# Side-chain changes in a minibinder against a molybdopterin synthase subunit

The target was the molybdopterin synthase sulfur carrier subunit from Pirellulaceae.

Target sequence: MRPCPACEAGVFMAILFIPAQWRDLTAQQTKVEIDATSLREAITELDRRFPGIHTRLFENDVVRPSIQISVDGSLNARNLRTPLSANSEVHFLPAIGGG

Starting binder sequence: EKTVTITFKSKKAFKKAAKSLYKLFFKDEDFEFDEDSSRKILHKFIMANQAGGGHFDPLSSHSFAVRLDDEDEYENFKSFMKVLFKQHKDVTVR

Folding the sequences together gives this model.
């Protein structure tokens, strides 16, 4: 256990990596830092900042089967309760053909 | 240096990786997997979904490189490739 370099308030800044298919929604940003403690919270905040993300990620309030989500290198496409830690890395991997 | 090189241990490893990606991301498509088209499948998947306009260089029968002119795009693409191939012992991402 080591102190956080920032040593501030226990803020969980997850890093959400934006796939090329969504760059029109994120003003061409390749990654977005979000204060979140779960995958669901991170996605909710991402959509709030960049409207349209929810539509790209969900169909009928369920994560599209064609999208894989990775948290810290582990694919967890359907578990939105996955916890996030400081500097957790989230990747969204949409299927071919949706583009 | 803004080039990401993906090297497979062999041509067989290359085809295996292409098949794995096909099963994971193309299962609801009418597109049939053809092992002789493995390079096209990997190229299509990598360039269409993850590279976003990078320059593809087919180095050999079991390797390729993608050059990106922007540092943020380079870092992003490299991180996606590492995640994508994390479970493949026969693949190196540099």
């Amino acid at each position: 256990m080591r102190p956080c370099p920032a040593c501030e308030a226990g803020v969980f800044m997850a890093i959400l990596f934006i796939p090329a298919q969504w760059r029109d929604l994120t003003a061409q940003q390749t990654k977005v830092e979000i204060d979140a403690t779960s995958l669901r919270e991170a996605i909710t905040e991402l959509d709030r900042r960049f409207p349209g993300i929810h539509t790209r990620l969900f169909e009928n309030d369920v994560v599209r089967p064609s999208i894989q989500i990775s948290v810290d290198g582990s694919l967890n496409a359907r578990n939105l309760r996955t916890p996030l830690s400081a500097n957790s890395e989230v990747h969204f991997l949409p299927a071919i053909g949706g583009g | 240096e803004k080039t990401v090189t993906i090297t497979f241990k062999s041509k067989k490893a290359f085809k295996k990786a292409a098949k794995s990606l096909y099963k994971l991301f193309f299962k609801d498509e009418d597109f049939e997997f053809d092992e002789d088209s493995s390079r096209k499948i990997l190229h299509k998947f990598i360039m269409a979904n993850q590279a976003g306009g990078g320059h593809f260089d087919p180095l050999s029968s079991h390797s390729f490189a993608v050059r990106l002119d922007d540092e943020d795009e380079y870092e992003n693409f490299k991180s996606f490739m590492k995640v994508l191939f994390k479970q493949h012992k026969d693949v190196t991402v540099r």

All structures and binding effects here were predicted by computer, not measured.

## L24I, F26H, E73P and E75F

In the starting design, the first reference, binder L24 lay against target Q68, F26 against target I96, and E73 formed a salt bridge with target R23. E75 had no steady contact. In our computational screen, these changes were predicted to weaken binding greatly.

The mutant could not be placed reliably on the target. Proline may have disturbed binder helix 3 while also removing the salt bridge.

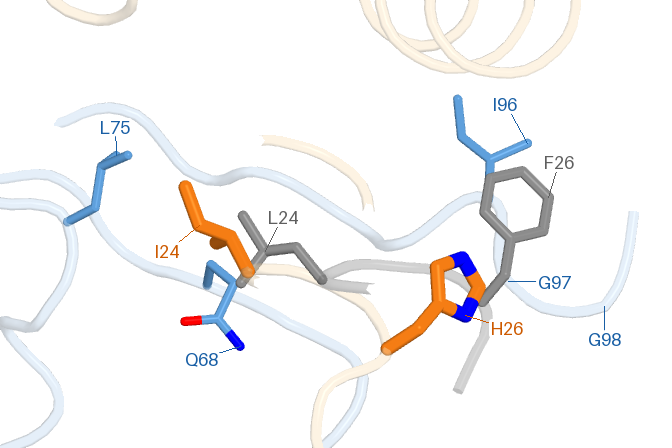
L24I and F26H with target Q68 and I96, showing old side chains in gray, new ones in orange and target residues in blue. Throughout, dashed lines are the polar contacts of just the one model drawn; the description keeps to bonds found in a majority of the models.

## F26H, D72N, S79L and F80L

Binder F26 touched target I96, and binder D72 touched target T30. S79 met target F17 and hydrogen-bonded to target H91, while F80 covered target F17, I18, P19, H91 and L93. The short version for this mutant: likely much worse binding.

No trustworthy complex emerged. Leucine cannot replace serine's side-chain hydrogen bond, and may have covered too little surface at position 80.

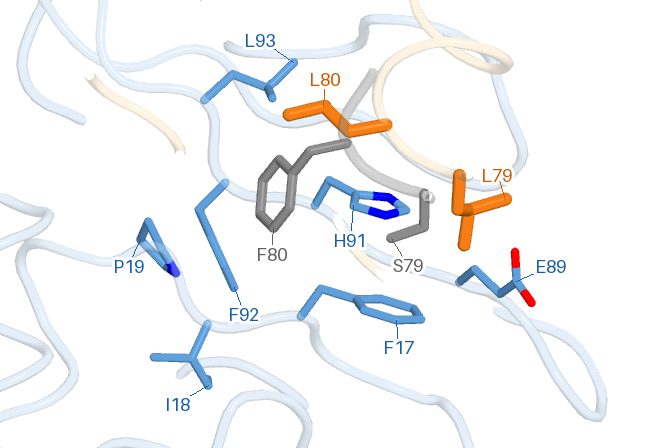
F80L and S79L with target F17, H91 and L93.

## F45V, N76L, S79A and K86R

Binder F45 rested on target I96. N76 hydrogen-bonded to target R23 and the T30 backbone, S79 to target H91, and K86 to the backbone of target D72. The predicted outcome was a severely destabilized complex.

The binding arrangement was uncertain. Shrinking F45 and removing the S79 hydroxyl could both have contributed.

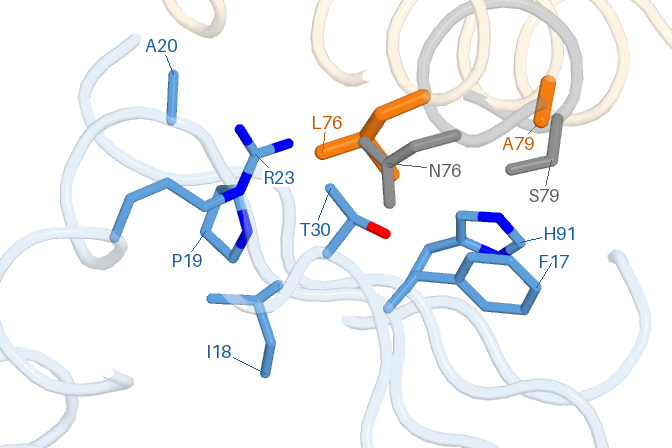
N76L and S79A with target R23, T30 and H91.

## F25K, N49H, E73Y and F80L

Binder F25 contacted target Q68, L93 and A95, N49 hydrogen-bonded to target Q21, E73 paired with target R23, and F80 covered the patch around target F17. With these changes swapped in, the design ended up a far weaker binder in the prediction.

No dependable contacts could be read. Placing a charged lysine beside nonpolar target L93 and A95 was one plausible cost.

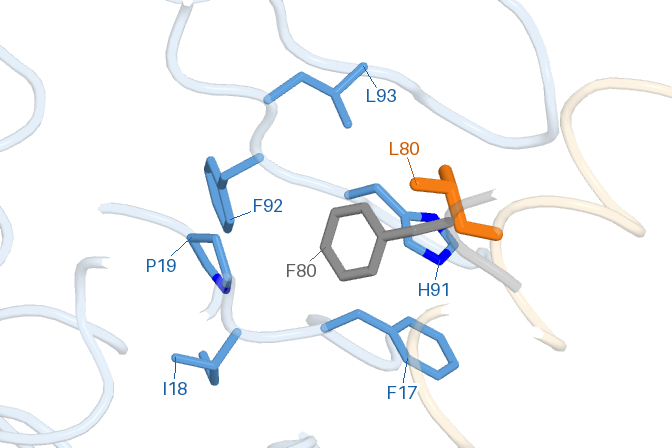
F80L with target F17, P19, H91 and L93.

## N76G and F80I

Both positions lay on one face of binder helix 3, with N76 bonded to target R23 and T30, and F80 spanning target F17 and L93. Our screen predicted that the pair would weaken binding sharply.

The mutant found no convincing placement. Glycine tends to loosen helices, and together these changes probably removed too much packing surface.

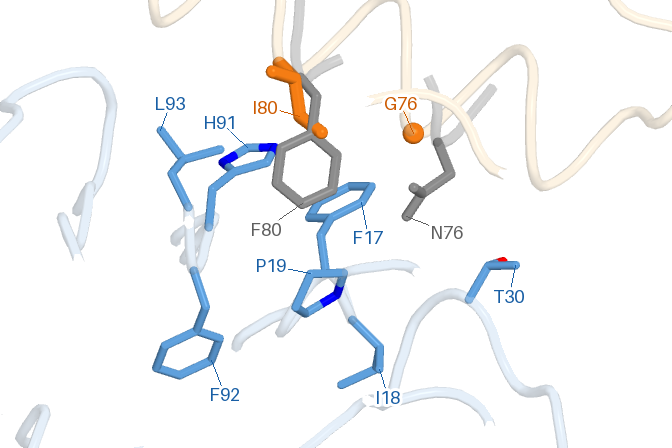
F80I and N76G with target F17, P19, T30 and L93.

## F26T and N49L

Binder F26, in a loop, leaned on target I96, and N49, in helix 2, hydrogen-bonded to target Q21. In short, binding was likely much worse.

Again the complex was unresolved. Threonine may have offered target I96 too little nonpolar cover, though its effect could not be separated from that of N49L.

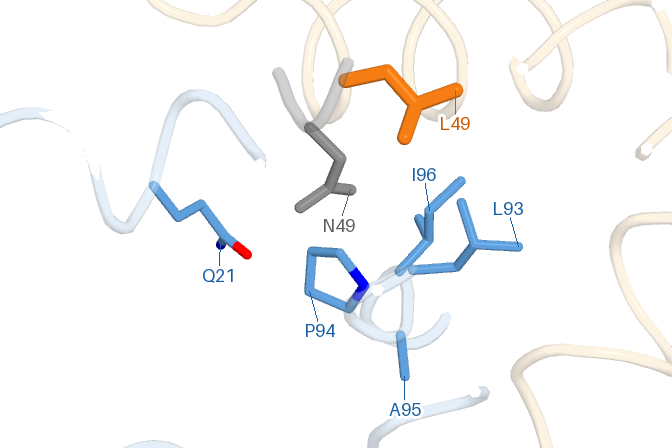
N49L with target Q21, P94 and I96.

## L24N, F45Y, A51P and D72E

Binder L24, F45 and D72 touched target Q68, I96 and T30, respectively, while A51 had no steady partner. The computed outcome was a less stable complex.

Y45 kept its packing and hydrogen-bonded to the target P94 backbone. N24 made a backbone hydrogen bond to target Q68, E72 bonded to target T30, and P51 grazed target A20. Binder F25 and K27 also gained backbone bonds with target I96. However, F25 left target A95 and N76 lost its hydrogen bonds, losses that may have outweighed the gains.

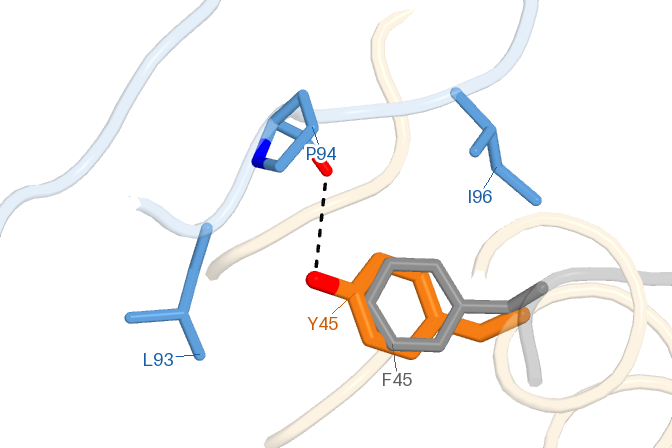
F45Y with target L93, P94 and I96.

## L24Y, K44R, D72E and F80W

Binder L24 and D72 met target Q68 and T30, K44 brushed target I96, and F80 occupied the patch around target F17. Swapping in these changes gave a much weaker predicted binder.

Its position on the target remained doubtful. Tryptophan may have been too bulky at 80, and the earlier leucine and isoleucine mutants suggested that nonpolar character alone was insufficient there.

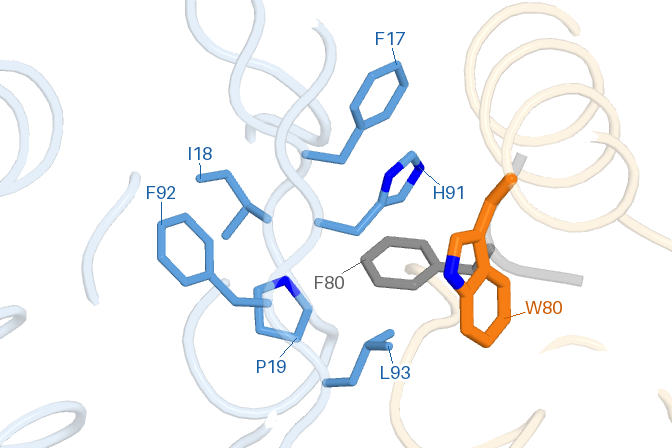
F80W with target F17, P19, H91 and L93.

## K27I, F45Y, A48E and N76F

Binder K27 had no steady contact, F45 lay on target I96, A48 skimmed target Q21 and I96, and N76 bonded to target R23 and T30. In the screen, these changes were predicted to strengthen binding, and the mutant became the reference.

F76 traded those hydrogen bonds for packing against target F17, I18 and P19, taking over from F80. I27 settled on target A95 and, like F25, formed a backbone bond with target I96. Y45 bonded to the target P94 backbone, while E48 gained a backbone hydrogen bond to target Q21 and pressed against target I96. Better nonpolar coverage probably helped, but no change was isolated, and F45Y had also appeared in a losing mutant.

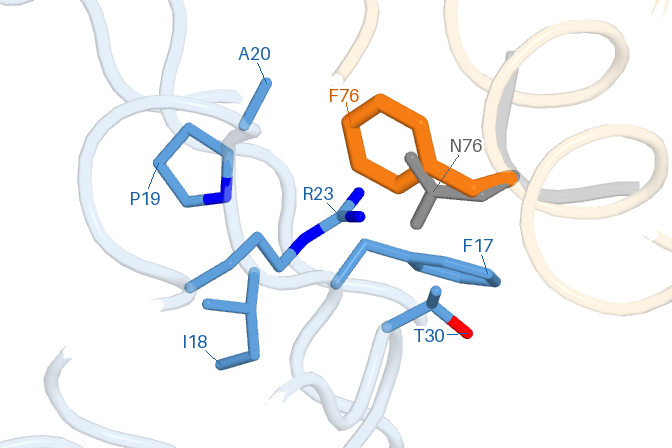
N76F with target F17, I18, P19, R23 and T30.

## D28N, D30K, K44E and N49Q

Binder D28 grazed target G97, D30 had no steady partner, K44 now rested on target I96, and N49 hydrogen-bonded to target Q21. The short version: likely better binding. All these changes were carried forward.

E44 kept the packing, N28 brushed target G98, and K30 stayed free. Q49 lost the hydrogen bond and only skimmed target A20, Q21 and P94, while I27 reached target S66. These contacts did not clearly explain the gain.

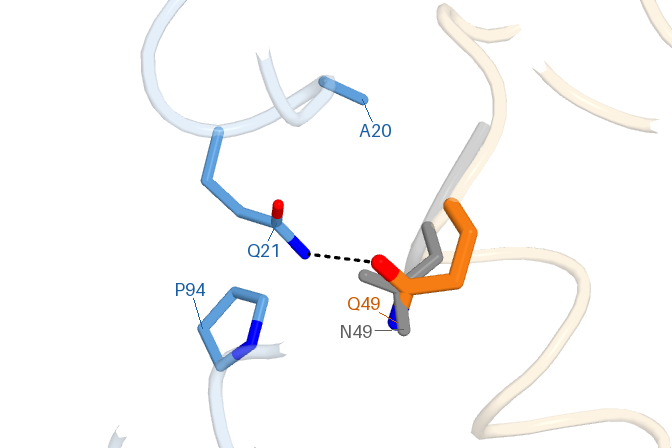
N49Q with target A20, Q21 and P94.

## F25I, N28S, E73N and F76L

Binder F25 covered target Q68, L93 and A95, N28 brushed target G98, E73 paired with target R23, and F76 covered target F17, I18 and P19. The modelled outcome was a strongly destabilized complex.

I25 retained only its backbone bond with target I96, and S28 lost contact. N73 reduced the salt bridge to a hydrogen bond, and L76 touched target F17 and T30 but left I18 and P19. Losing both aromatic rings and a charge pair probably cost more than the extra packing by F80 restored.

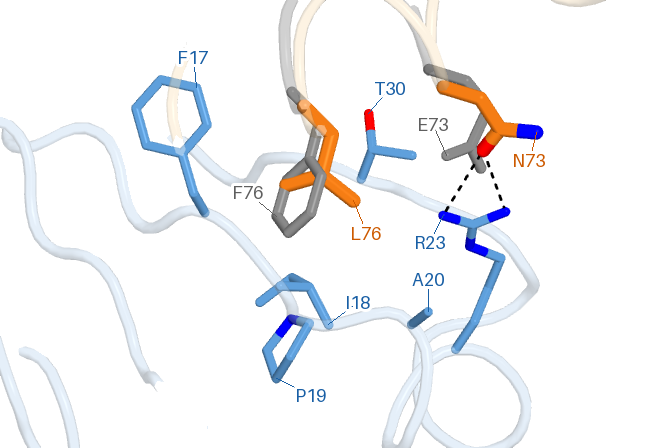
F76L and E73N with target F17, P19, R23 and T30.

## E1G and E29Q

Binder E1, at the chain's start, had no steady contact, and loop residue E29 lightly touched target I96, G97 and G98. With this pair swapped in, the design ended up a stronger predicted binder and became the reference.

G1 remained unengaged, and Q29 grazed target I96 and G97. The contacts offered no explanation, although removing negative charge may have mattered.

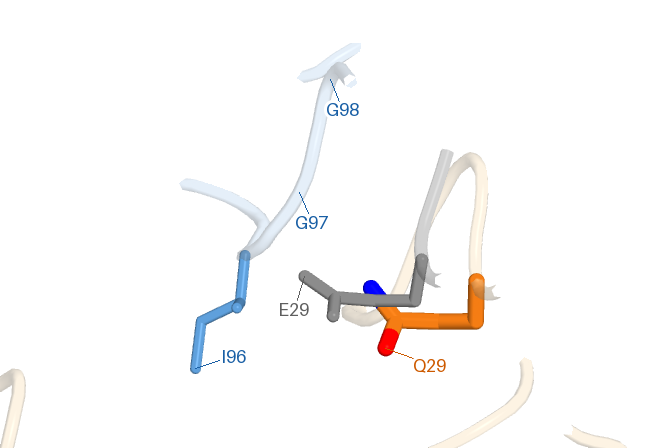
E29Q with target I96, G97 and G98.

## E44D and E73F

Binder E44 lay against target I96, and E73 held the salt bridge to target R23. Our screen predicted a large loss of binding.

The shorter D44 scarcely reached target I96, and F73 rested on target T30 instead. Q49 gained a hydrogen bond to target Q21 as E48 lost its own. The missing salt bridge was a likely cause, consistent with the other mutants that replaced E73, though reduced packing at 44 could have contributed.

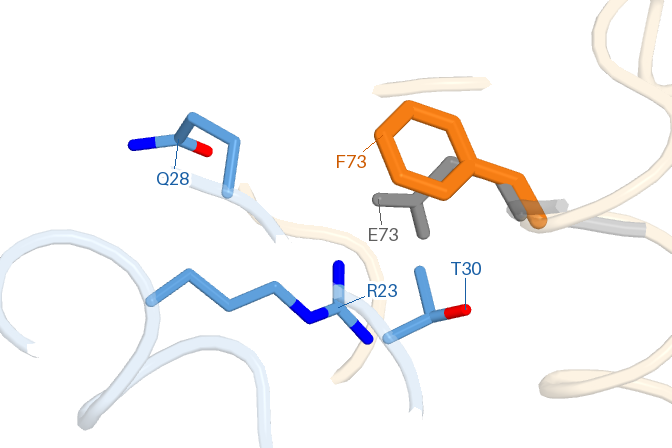
E73F with target R23, Q28 and T30.

## E48I, E73V, V83A and L84Q

Binder E48 contacted target Q21 and I96, and E73 paired with target R23. Further along helix 3, V83 sat on target H91 and L93, and L84 grazed target L93. In brief, binding was likely far worse.

The binder shifted. I48 kept only the packing on target I96, while V73, A83 and Q84 made glancing contacts. I27 and K86 lost their hydrogen bonds to the target backbone. Loosening contacts at both ends of helix 3 may have let it slide.

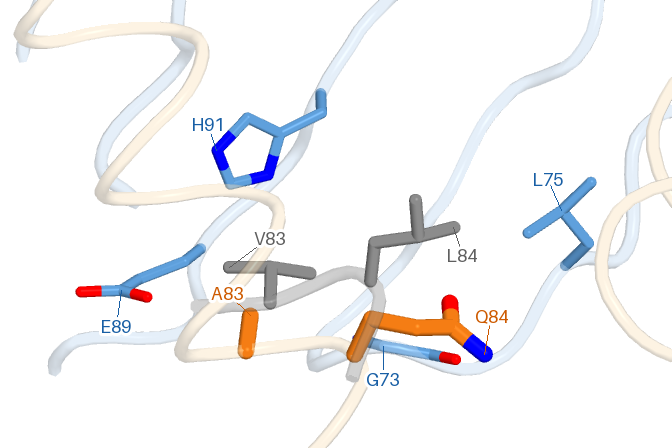
V83A and L84Q with target G73, E89 and H91, with the old binder overlaid on the new pose.

## N28M, E44M, Q50M and F76A

Binder N28 skimmed target G98 and G99, E44 met target I96, Q50 brushed target A20, and F76 covered target F17, I18 and P19. The expected outcome was a much less stable complex.

M44 and M50 kept similar contacts, but M28 had no steady one. A76 touched only target T30, and F80 returned to the vacated patch. I27 and Y45 lost their hydrogen bonds to the target backbone. F80 apparently could not compensate for the missing ring, though the methionines may have shared the blame.

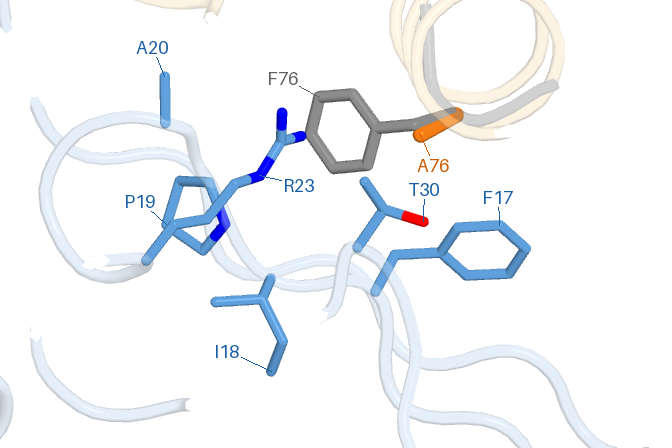
F76A with target F17, I18, P19 and T30.

## I27E, F76I, L84D and K86I

Binder I27 lay along target A95 to G98, F76 covered the target F17 patch, L84 grazed target L93, and K86 contacted target D72 and G73. Swapping these in left a far weaker binder by prediction.

No reliable arrangement was found. Carboxylates beside nonpolar surface were probably costly, and isoleucine could supply neither the ring at 76 nor a side-chain hydrogen bond at 86.

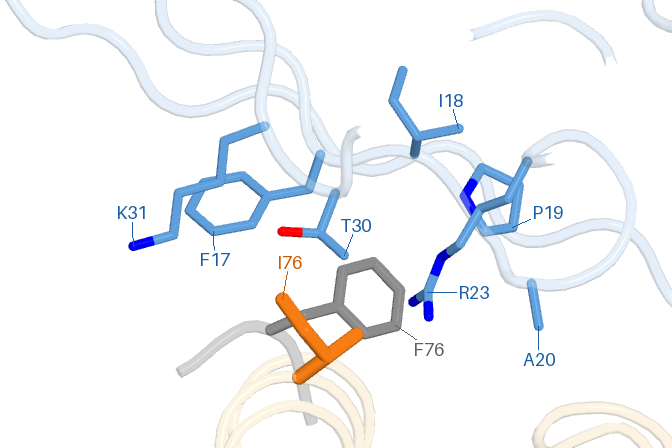
F76I with target F17, I18 and P19.

## Q29A, E44Q, E75R and F76W

Binder Q29 brushed target I96 and G97, E44 rested on target I96, E75 grazed target K31, and F76 covered target F17, I18 and P19. In the screen, this mutant was predicted to weaken binding, so the reference stood.

W76 kept the patch, reached target T30 and hydrogen-bonded to the target I18 backbone. Q44 kept its packing, while A29 and R75 lost their light contacts. The contacts explained the loss poorly, although repulsion between R75 and target K31 was possible.

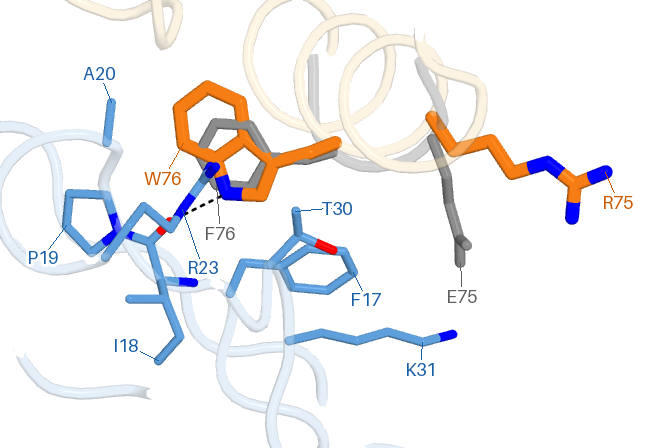
F76W and E75R with target F17, I18, T30 and K31.

## E1G, K27I, D28N, E29Q, D30K, K44E, F45Y, A48E, N49Q and N76F together

The best design carried these changes. Its interface was modelled with confidence, and it was predicted to bind far better than the starting design.

Final binder sequence: GKTVTITFKSKKAFKKAAKSLYKLFFINQKFEFDEDSSRKILHEYIMEQQAGGGHFDPLSSHSFAVRLDDEDEYEFFKSFMKVLFKQHKDVTVR

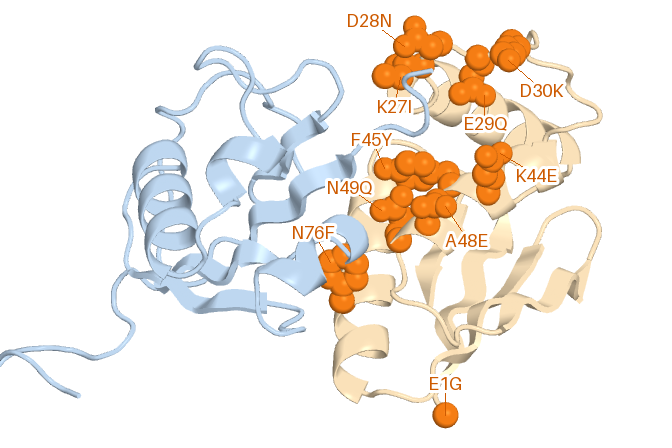
The final complex, with the target in pale blue, the binder in pale orange and the changed side chains as orange spheres.

The predictions favored a binder that wrapped the target's tail around I96. Binder F25, F26 and I27 supplied nonpolar side chains, with F25 and I27 also pairing with the target backbone. From helix 2, E44, Y45 and E48 packed against target I96, and the tyrosine bonded to the target P94 backbone.

On binder helix 3, they favored phenylalanine at 76 over target F17, I18 and P19, with F80 and V83 against target L93. Polar partners bordered this surface: glutamate at 73 for target R23, serine at 79 for target H91, and lysine at 86 for the target D72 backbone.

Because changes always came in groups, these preferences remained inferences. The predictions argued against removing the negative charge at 73, replacing the phenylalanines at 25, 26, 76 or 80, putting proline or glycine in helix 3, and placing polar side chains at 84.